A methionine on a loop of the target reaches into the binding site, where the binder's helices gather around it. Nearby lies a patch of isoleucines bordered by arginines and aspartates. The target is a Cro/C1-type HTH DNA-binding domain-containing protein from Bacillales, and the binder is a 73-residue minibinder. All structures and binding outcomes here are computed, not measured.

Target sequence: MRKVRCNLKAILEERGMEQKELAQITGIREATISELCRDINKMFPRTVIDKIADALQIDDINLLISIQDEKDGSRSE

Starting binder: SGESAKENERIMKEVAKDPDKGNRFLKRTHDRSDEIMRKNGRPKASVKDFSEAYDEVKPESAKEARAEAAANQ

Modelled complex:
Amino acid sequence: MRKVRCNLKAILEERGMEQKELAQITGIREATISELCRDINKMFPRTVIDKIADALQIDDINLLISIQDEKDGSRSE
Amino acid sequence: SGESAKENERIMKEVAKDPDKGNRFLKRTHDRSDEIMRKNGRPKASVKDFSEAYDEVKPESAKEARAEAAANQ
Repeated sequence: MRKVRCNLKAILEERGMEQKELAQITGIREATISELCRDINKMFPRTVIDKIADALQIDDINLLISIQDEKDGSRSE
Repeated sequence: SGESAKENERIMKEVAKDPDKGNRFLKRTHDRSDEIMRKNGRPKASVKDFSEAYDEVKPESAKEARAEAAANQ
């Protein structure tokens, strides 16, 4: 089965950035950032995703939002 | 110019009531962004491809309403 995952928590940890800091940079509510970090089963506004990607300088959507096959668990490239 | 923000806010309220609906929407959007990427000859989907796909796919409630309207026409 293919499942959508938001990798925002891992990205923030890698960069040493707090959720509050990202919220200040993007203008997005910290609660929204927190929900994204908690592994989303929810949809978020397109502008939220766009602003986060711009602030983090992410061009490849797969870095921020990926589809993972939980039963296979394999991801290449 | 406030209508995009209002529409997004409404979508978030509907999705918060049913998280499975949000996940299915994001999965469809990501799949569509891969299609857009392939049509444009790119090796991987950009955030821009995802944003375009997002506008095309619409949440399930909006998609269901549009499908119902089409069936009534």

That methionine is target M43. The binder's helix 2 lies against the target strands carrying R2, V4, I65 and I67, while its helix 3 meets the target helix carrying R46, I49 and D50. Each variant is a mutated copy of the best design so far and is compared with it.

## Variant 1: I11M and P19E

Binder I11, in helix 1, has no lasting target contact, and P19, in helix 2, only grazes target N41 and K42. Predicted binding is essentially unchanged, so neither mutation is kept. M11 stays clear of the target, while E19 rests against target N41, a peripheral contact that seems to add little.

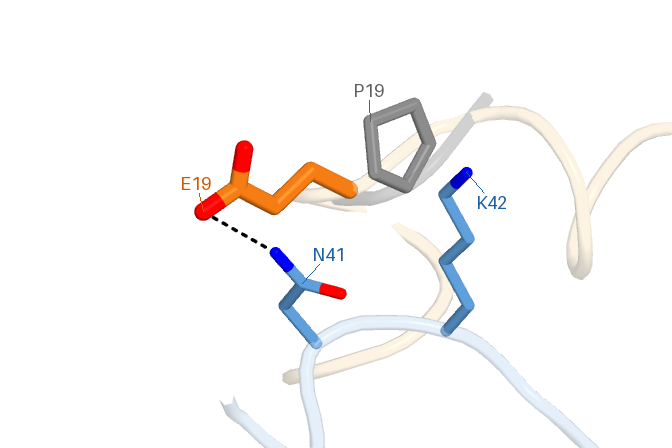
P19E beside target N41 and K42, with the old side chain gray, the new one orange and target residues blue. Dashes in these pictures mark polar contacts in a single prediction; the discussion ignores those that don't recur across predictions.

## Variant 2: K27V

The helix 2 lysine lies against target R2 and V4. With valine there, the design scores about level with the start, which stays in place. V27 keeps both contacts and adds target I67, and binder N23 gains a hydrogen bond to the target R2 backbone, without a clear net benefit.

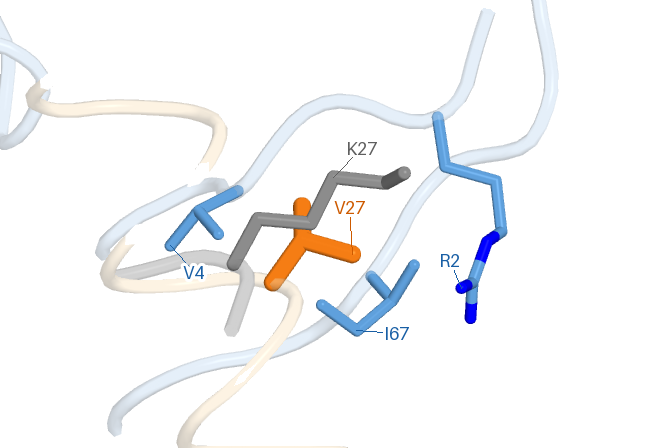
K27V with target R2, V4 and I67.

## Variant 3: H30P and D31E

In helix 2, H30 hydrogen-bonds to target N62 and the I65 backbone and leans on I65 and I67, while D31 forms a salt bridge with target R2. Predicted affinity decreases sharply, and the pair is dropped. No reliable binding arrangement emerges. Proline, which disrupts helices and cannot replace the histidine's hydrogen bonds, is the likelier cause, but the mutations are not separated.

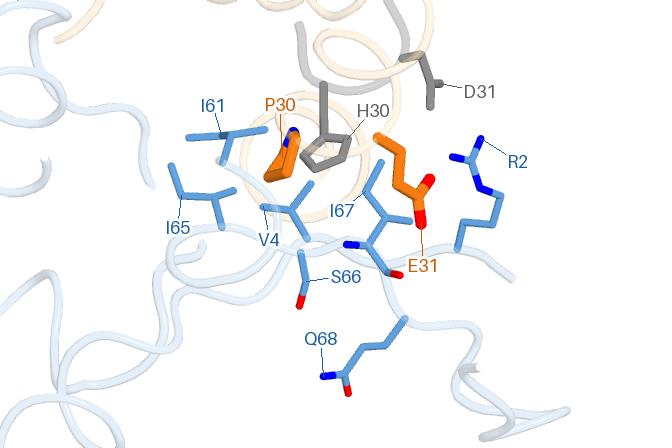
H30P and D31E laid onto the earlier pose, near target R2, I65 and I67.

## Variant 4: Y54K

This helix 3 tyrosine sits against target M43 and R46 and hydrogen-bonds to the F44 backbone. The predicted effect is strongly negative, so tyrosine stays. The binder can no longer be placed with confidence. Lysine probably fails to replace the ring's packing, and it would bring positive charge close to target R46.

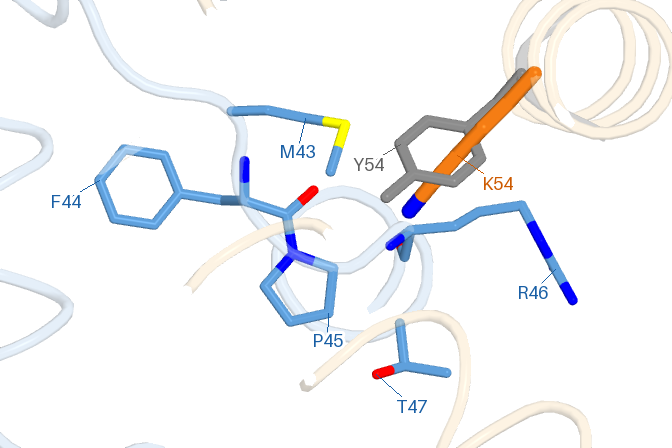
Y54K laid onto the earlier pose, near target M43, F44 and R46.

## Variant 5: I11E and L26F

Binder I11 is off the interface, whereas L26, in helix 2, touches target V4 and M43. Predicted affinity hardly moves, and neither mutation is retained. E11 finds no partner, but F26 extends to target I40, F44, I49 and I65, and binder N23 hydrogen-bonds to the target I40 backbone. There seems to be room for a ring, though wider contact brings this pair no advantage.

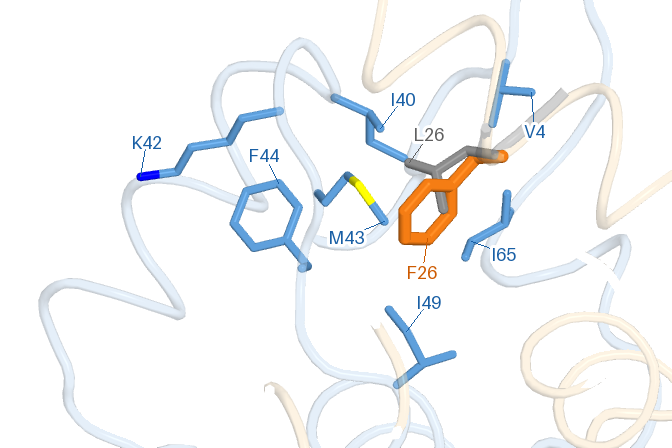
L26F among target V4, I40, M43, F44, I49 and I65.

## Variant 6: V15D

V15, in helix 1, just brushes target M43. The predicted effect is neutral, and the starting design stands. D15 makes no stable contact. Binder N23 gains a hydrogen bond to target N41 and binder L26 reaches target F44, while binder K27 leaves target R2, shifts that may offset one another.

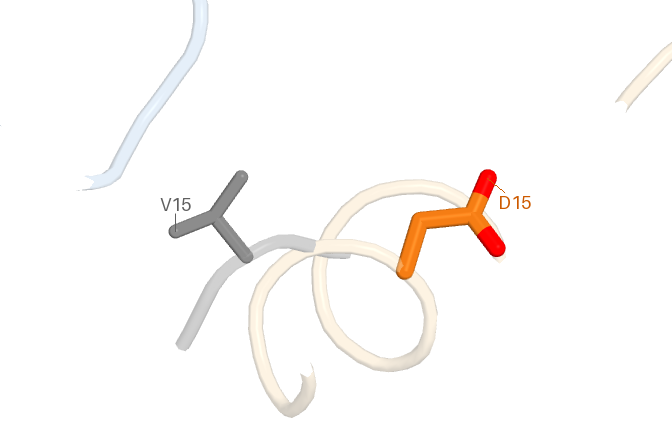
V15D with the old binder laid onto the new pose and no target residue close enough to draw.

## Variant 7: K27V and K58Y

Binder K27 contacts target R2 and V4, while K58, in helix 3, has no steady partner. Predicted binding is stronger, making this the best design so far. V27 again adds target I67, binder N23 again bonds to the target R2 backbone, and Y58 skims target M43. Since K27V alone is neutral, the gain points to K58Y, at least alongside V27. The ring may help cover the methionine, although so light a contact is a thin explanation.

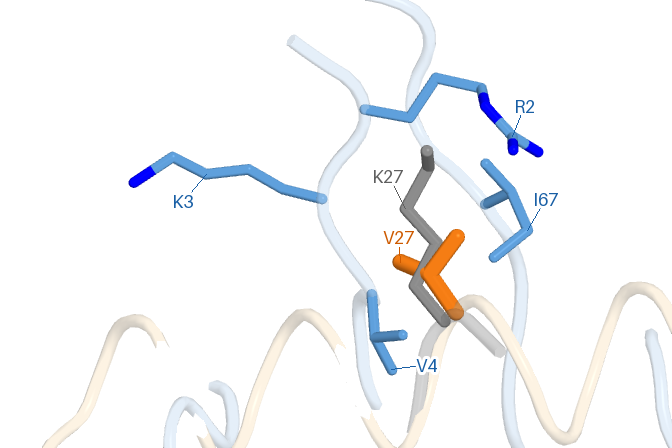
K27V with target R2, K3, V4 and I67.

## Variant 8: D31G and Y54R

Binder D31 pairs with target R2, and binder Y54 now lies on target P45 and R46, still bonded to the F44 backbone. The variant scores far below the best design so far and is discarded. It has no dependable pose. Glycine removes a salt bridge and may loosen helix 2, while arginine, like lysine earlier, would put a cation beside target R46. Either could contribute.

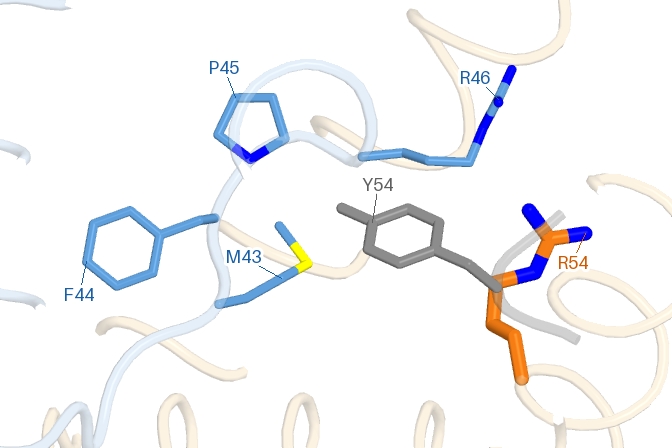
Y54R laid onto the earlier pose, near target M43, F44, P45 and R46.

## Variant 9: P19S and V47N

Binder P19 grazes target N41. V47, at the start of helix 3, nestles among target A53, D59 and I61 and shares a backbone hydrogen bond with D59. The pair is expected to hurt badly and is not kept. S19 still grazes N41, but N47 retains only A53. Binder V27 also loses target I67, though helix 1 gains contact with target M43, F44 and P45. The losses suggest that a polar amide suits the valine's largely nonpolar niche poorly, without clearing P19S.

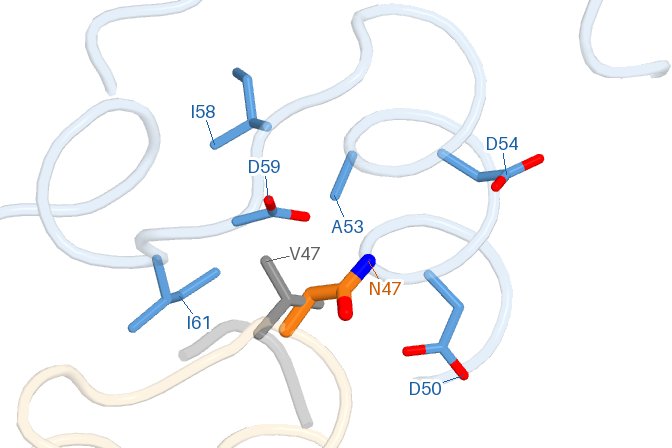
V47N near target A53, D59 and I61.

## Variant 10: P19V and F50V

Binder P19 is only just in reach of target N41, while F50, in helix 3, presses into target I49, I61 and I65. Predicted binding is much weaker, so both original residues stay. The modelled placement is too uncertain to read contacts from. Valine is probably too short to span the isoleucine patch, although P19V may share the blame.

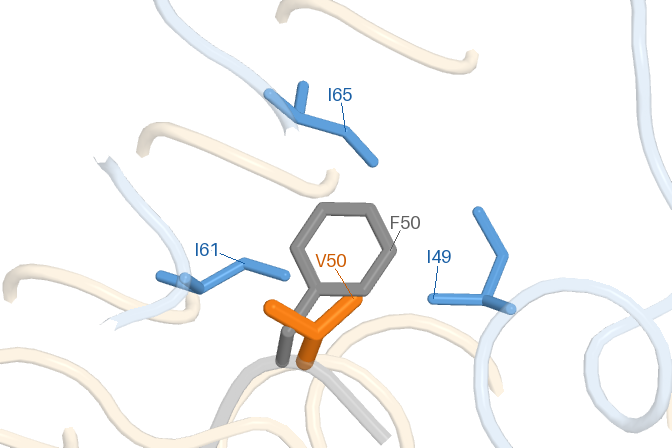
F50V with target I49, I61 and I65.

## Variant 11: L26M

In the best design so far, L26 rests only on target V4. Predicted affinity increases, and L26M is carried forward with K27V and K58Y. M26 reaches target V4, M43 and I65, while binder N23 gains target K42 and binder V27 gives up target V4. A flexible, unbranched chain may fit this hydrophobic space better than leucine or a rigid ring, though phenylalanine was tried in a different background.

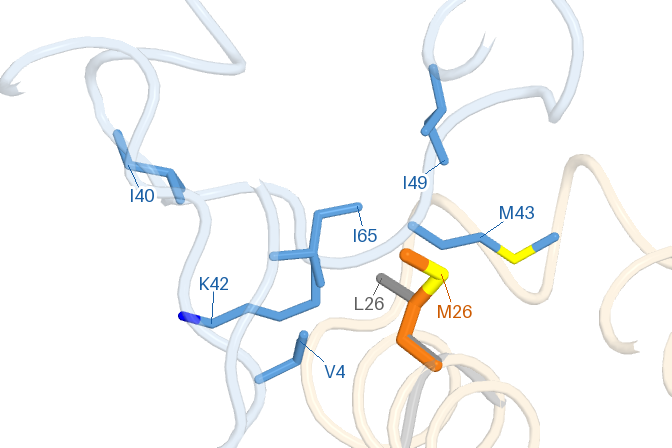
L26M near target V4, M43 and I65.

## Variant 12: G22A and K44R

G22, in helix 2, lightly touches target K42 and M43, and K44, in the binder's loop, lies against target D60. The predicted effect is negative, and the pair is set aside. A22 settles against K42 and R44 forms a salt bridge with D60, but binder N23 loses its K42 contact. The added methyl may crowd the target loop, but the contacts do not clearly explain the decline.

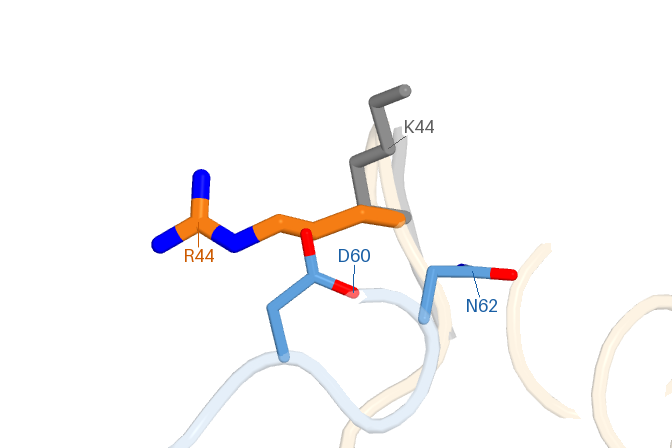
K44R with target D60 and N62.

## Variant 13: A16I and H30G

A16, in helix 1, touches target M43, and binder H30 engages target N62, I65 and I67. Predicted affinity decreases steeply, so neither mutation survives. I16 still meets M43, but G30 loses the hydrogen bonds and scarcely reaches I67. New contacts from binder V15 to target M43 and binder Y54 to target I49 do not compensate. Losing the histidine seems the main cost, though it is not isolated.

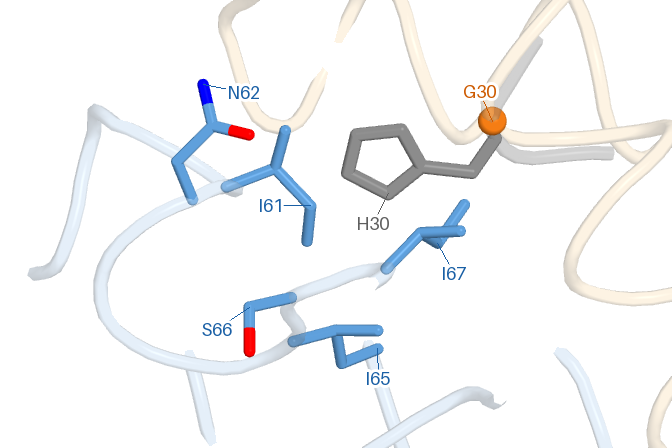
H30G near target N62, I65 and I67.

## Variant 14: M12V and K44M

M12, in helix 1, lies against target M43, and binder K44 against target D60. This variant scores well below the best design so far, a large loss, and is dropped. No trustworthy pose remains. Valine may fall short of M43, and methionine removes a positive charge beside D60, but the two effects cannot be disentangled.

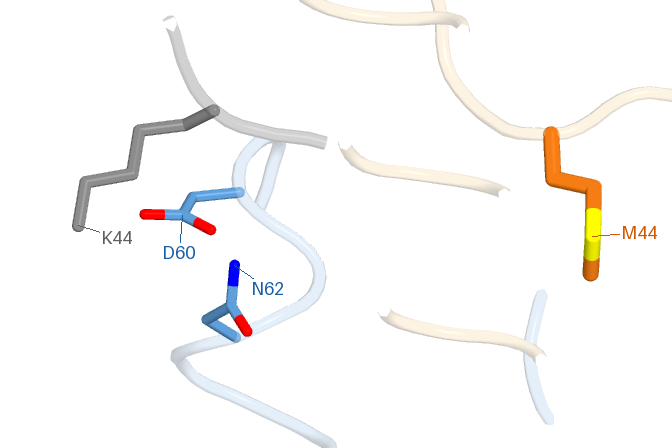
K44M laid onto the earlier pose, near target D60 and N62.

## Variant 15: H30Y and S61V

Binder H30 bonds to target N62 and the I65 backbone while touching I65 and I67. S61, in helix 3, is off the interface. Predicted binding is about the same, and the pair is not adopted. Y30 keeps the N62 hydrogen bond and the I67 contact but loses I65. Binder M26 gains target F44, and binder V27 loses target I67. Another polar ring can apparently do much of the histidine's job.

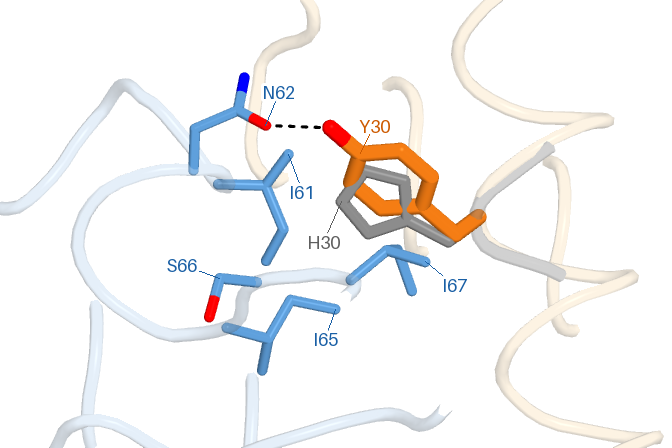
H30Y near target N62, I65 and I67.

## Variant 16: I11S and E60I

Neither I11, in binder helix 1, nor E60, in binder helix 3, holds a contact with the target. The variant scores above the best design so far and takes its place. Neither S11 nor I60 engages the target, so contacts do not explain the gain. An effect on the binder's own fold is possible, and neither mutation can be credited alone.

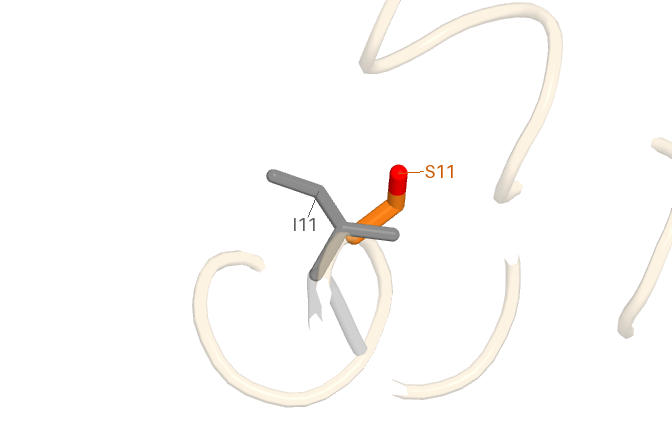
I11S, with no target residue close enough to draw.

## Variant 17: V27W

Binder V27 now sits against target R2, K3 and I67. Tryptophan is expected to hurt greatly, so valine stays. W27 touches only R2, which suggests that the bulky indole cannot settle against the strands as valine does.

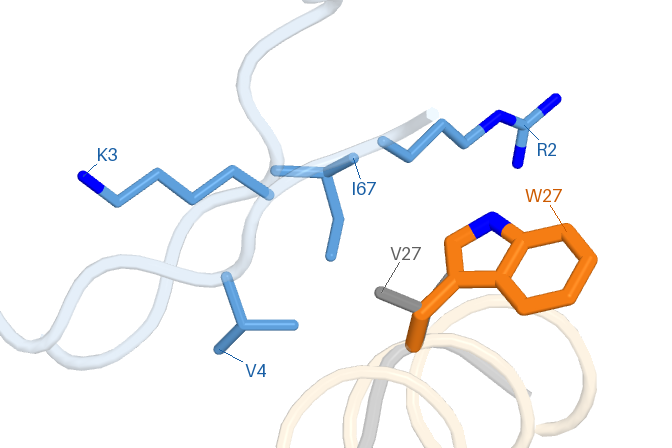
V27W with target R2, K3, V4 and I67.

## Variant 18: V27K

This mutation restores the starting lysine where valine contacts target R2, K3 and I67. Predicted binding is far weaker, and the reversal is rejected. K27 keeps only R2, with their positive charges close together. Repulsion and lost packing are plausible causes, but the opposite swap is neutral in variant 2, so the preference seems to depend on the mutations acquired since.

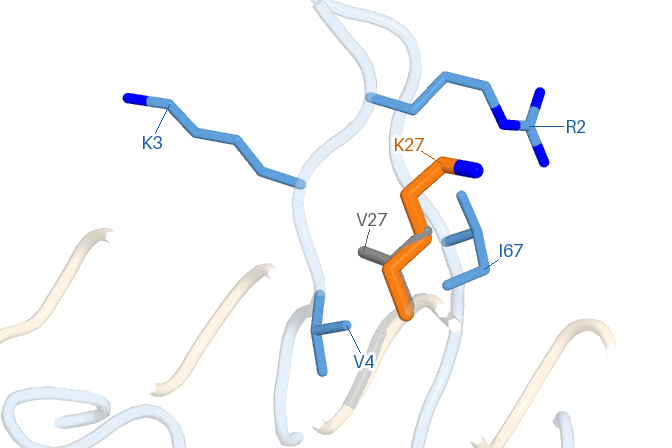
V27K with target R2, K3, V4 and I67.

## Variant 19: S46T

S46, in the binder's loop, makes glancing contact with target D59 and I61. The predicted effect is negligible, and serine remains. T46 rests more fully on D59, but its extra methyl probably gains little against a charged residue.

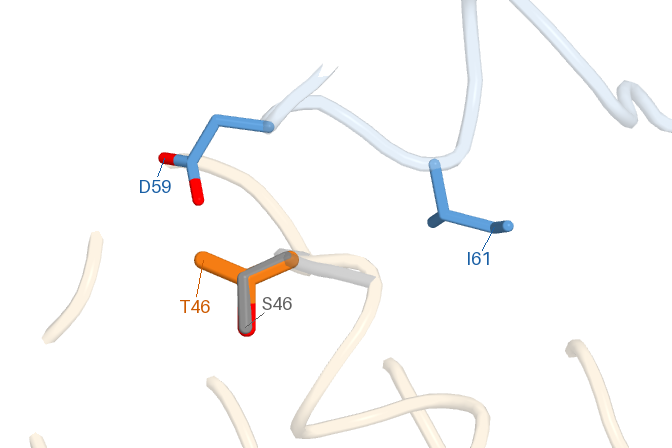
S46T with target D59 and I61.

## What the predictions favor

The best design overall is variant 16, which carries I11S, L26M, K27V, K58Y and E60I. Its predicted binding is far stronger than the start's, and its interface is modelled with confidence.

Final binder: SGESAKENERSMKEVAKDPDKGNRFMVRTHDRSDEIMRKNGRPKASVKDFSEAYDEVYPISAKEARAEAAANQ

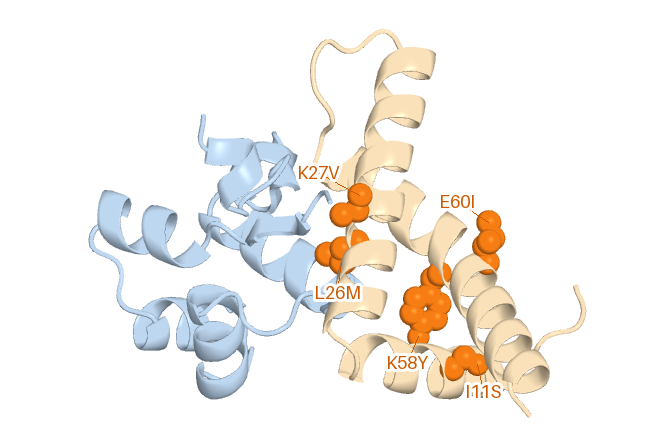
The final complex, with the target pale blue, the binder pale orange and side chains that differ from the start as orange spheres.

The predictions favor a hydrophobic center. Binder V47 fits beside target A53 and I61, and binder F50 covers target I49, I61 and I65. Target M43 is enclosed by binder M12, A16, F25, M26 and Y58, with flexible methionine preferred to leucine at 26 and tyrosine to lysine at 58. In this setting, binder position 27 does best with a small nonpolar side chain.

Around that center, the models favor rings that also hydrogen-bond: histidine or tyrosine at binder position 30 for target N62, and tyrosine at 54 for the target F44 backbone. Complementary charges line the rim, with binder D31, K44 and D55 facing target R2, D60 and R46 respectively, though none is tested alone.

The predictions argue against positive charge at binder positions 27 and 54, beside the target's arginines, and against great bulk at 27. Less directly, because the evidence comes from paired mutations, they also disfavor proline or glycine at 30, a polar residue at 47 and a small one at 50.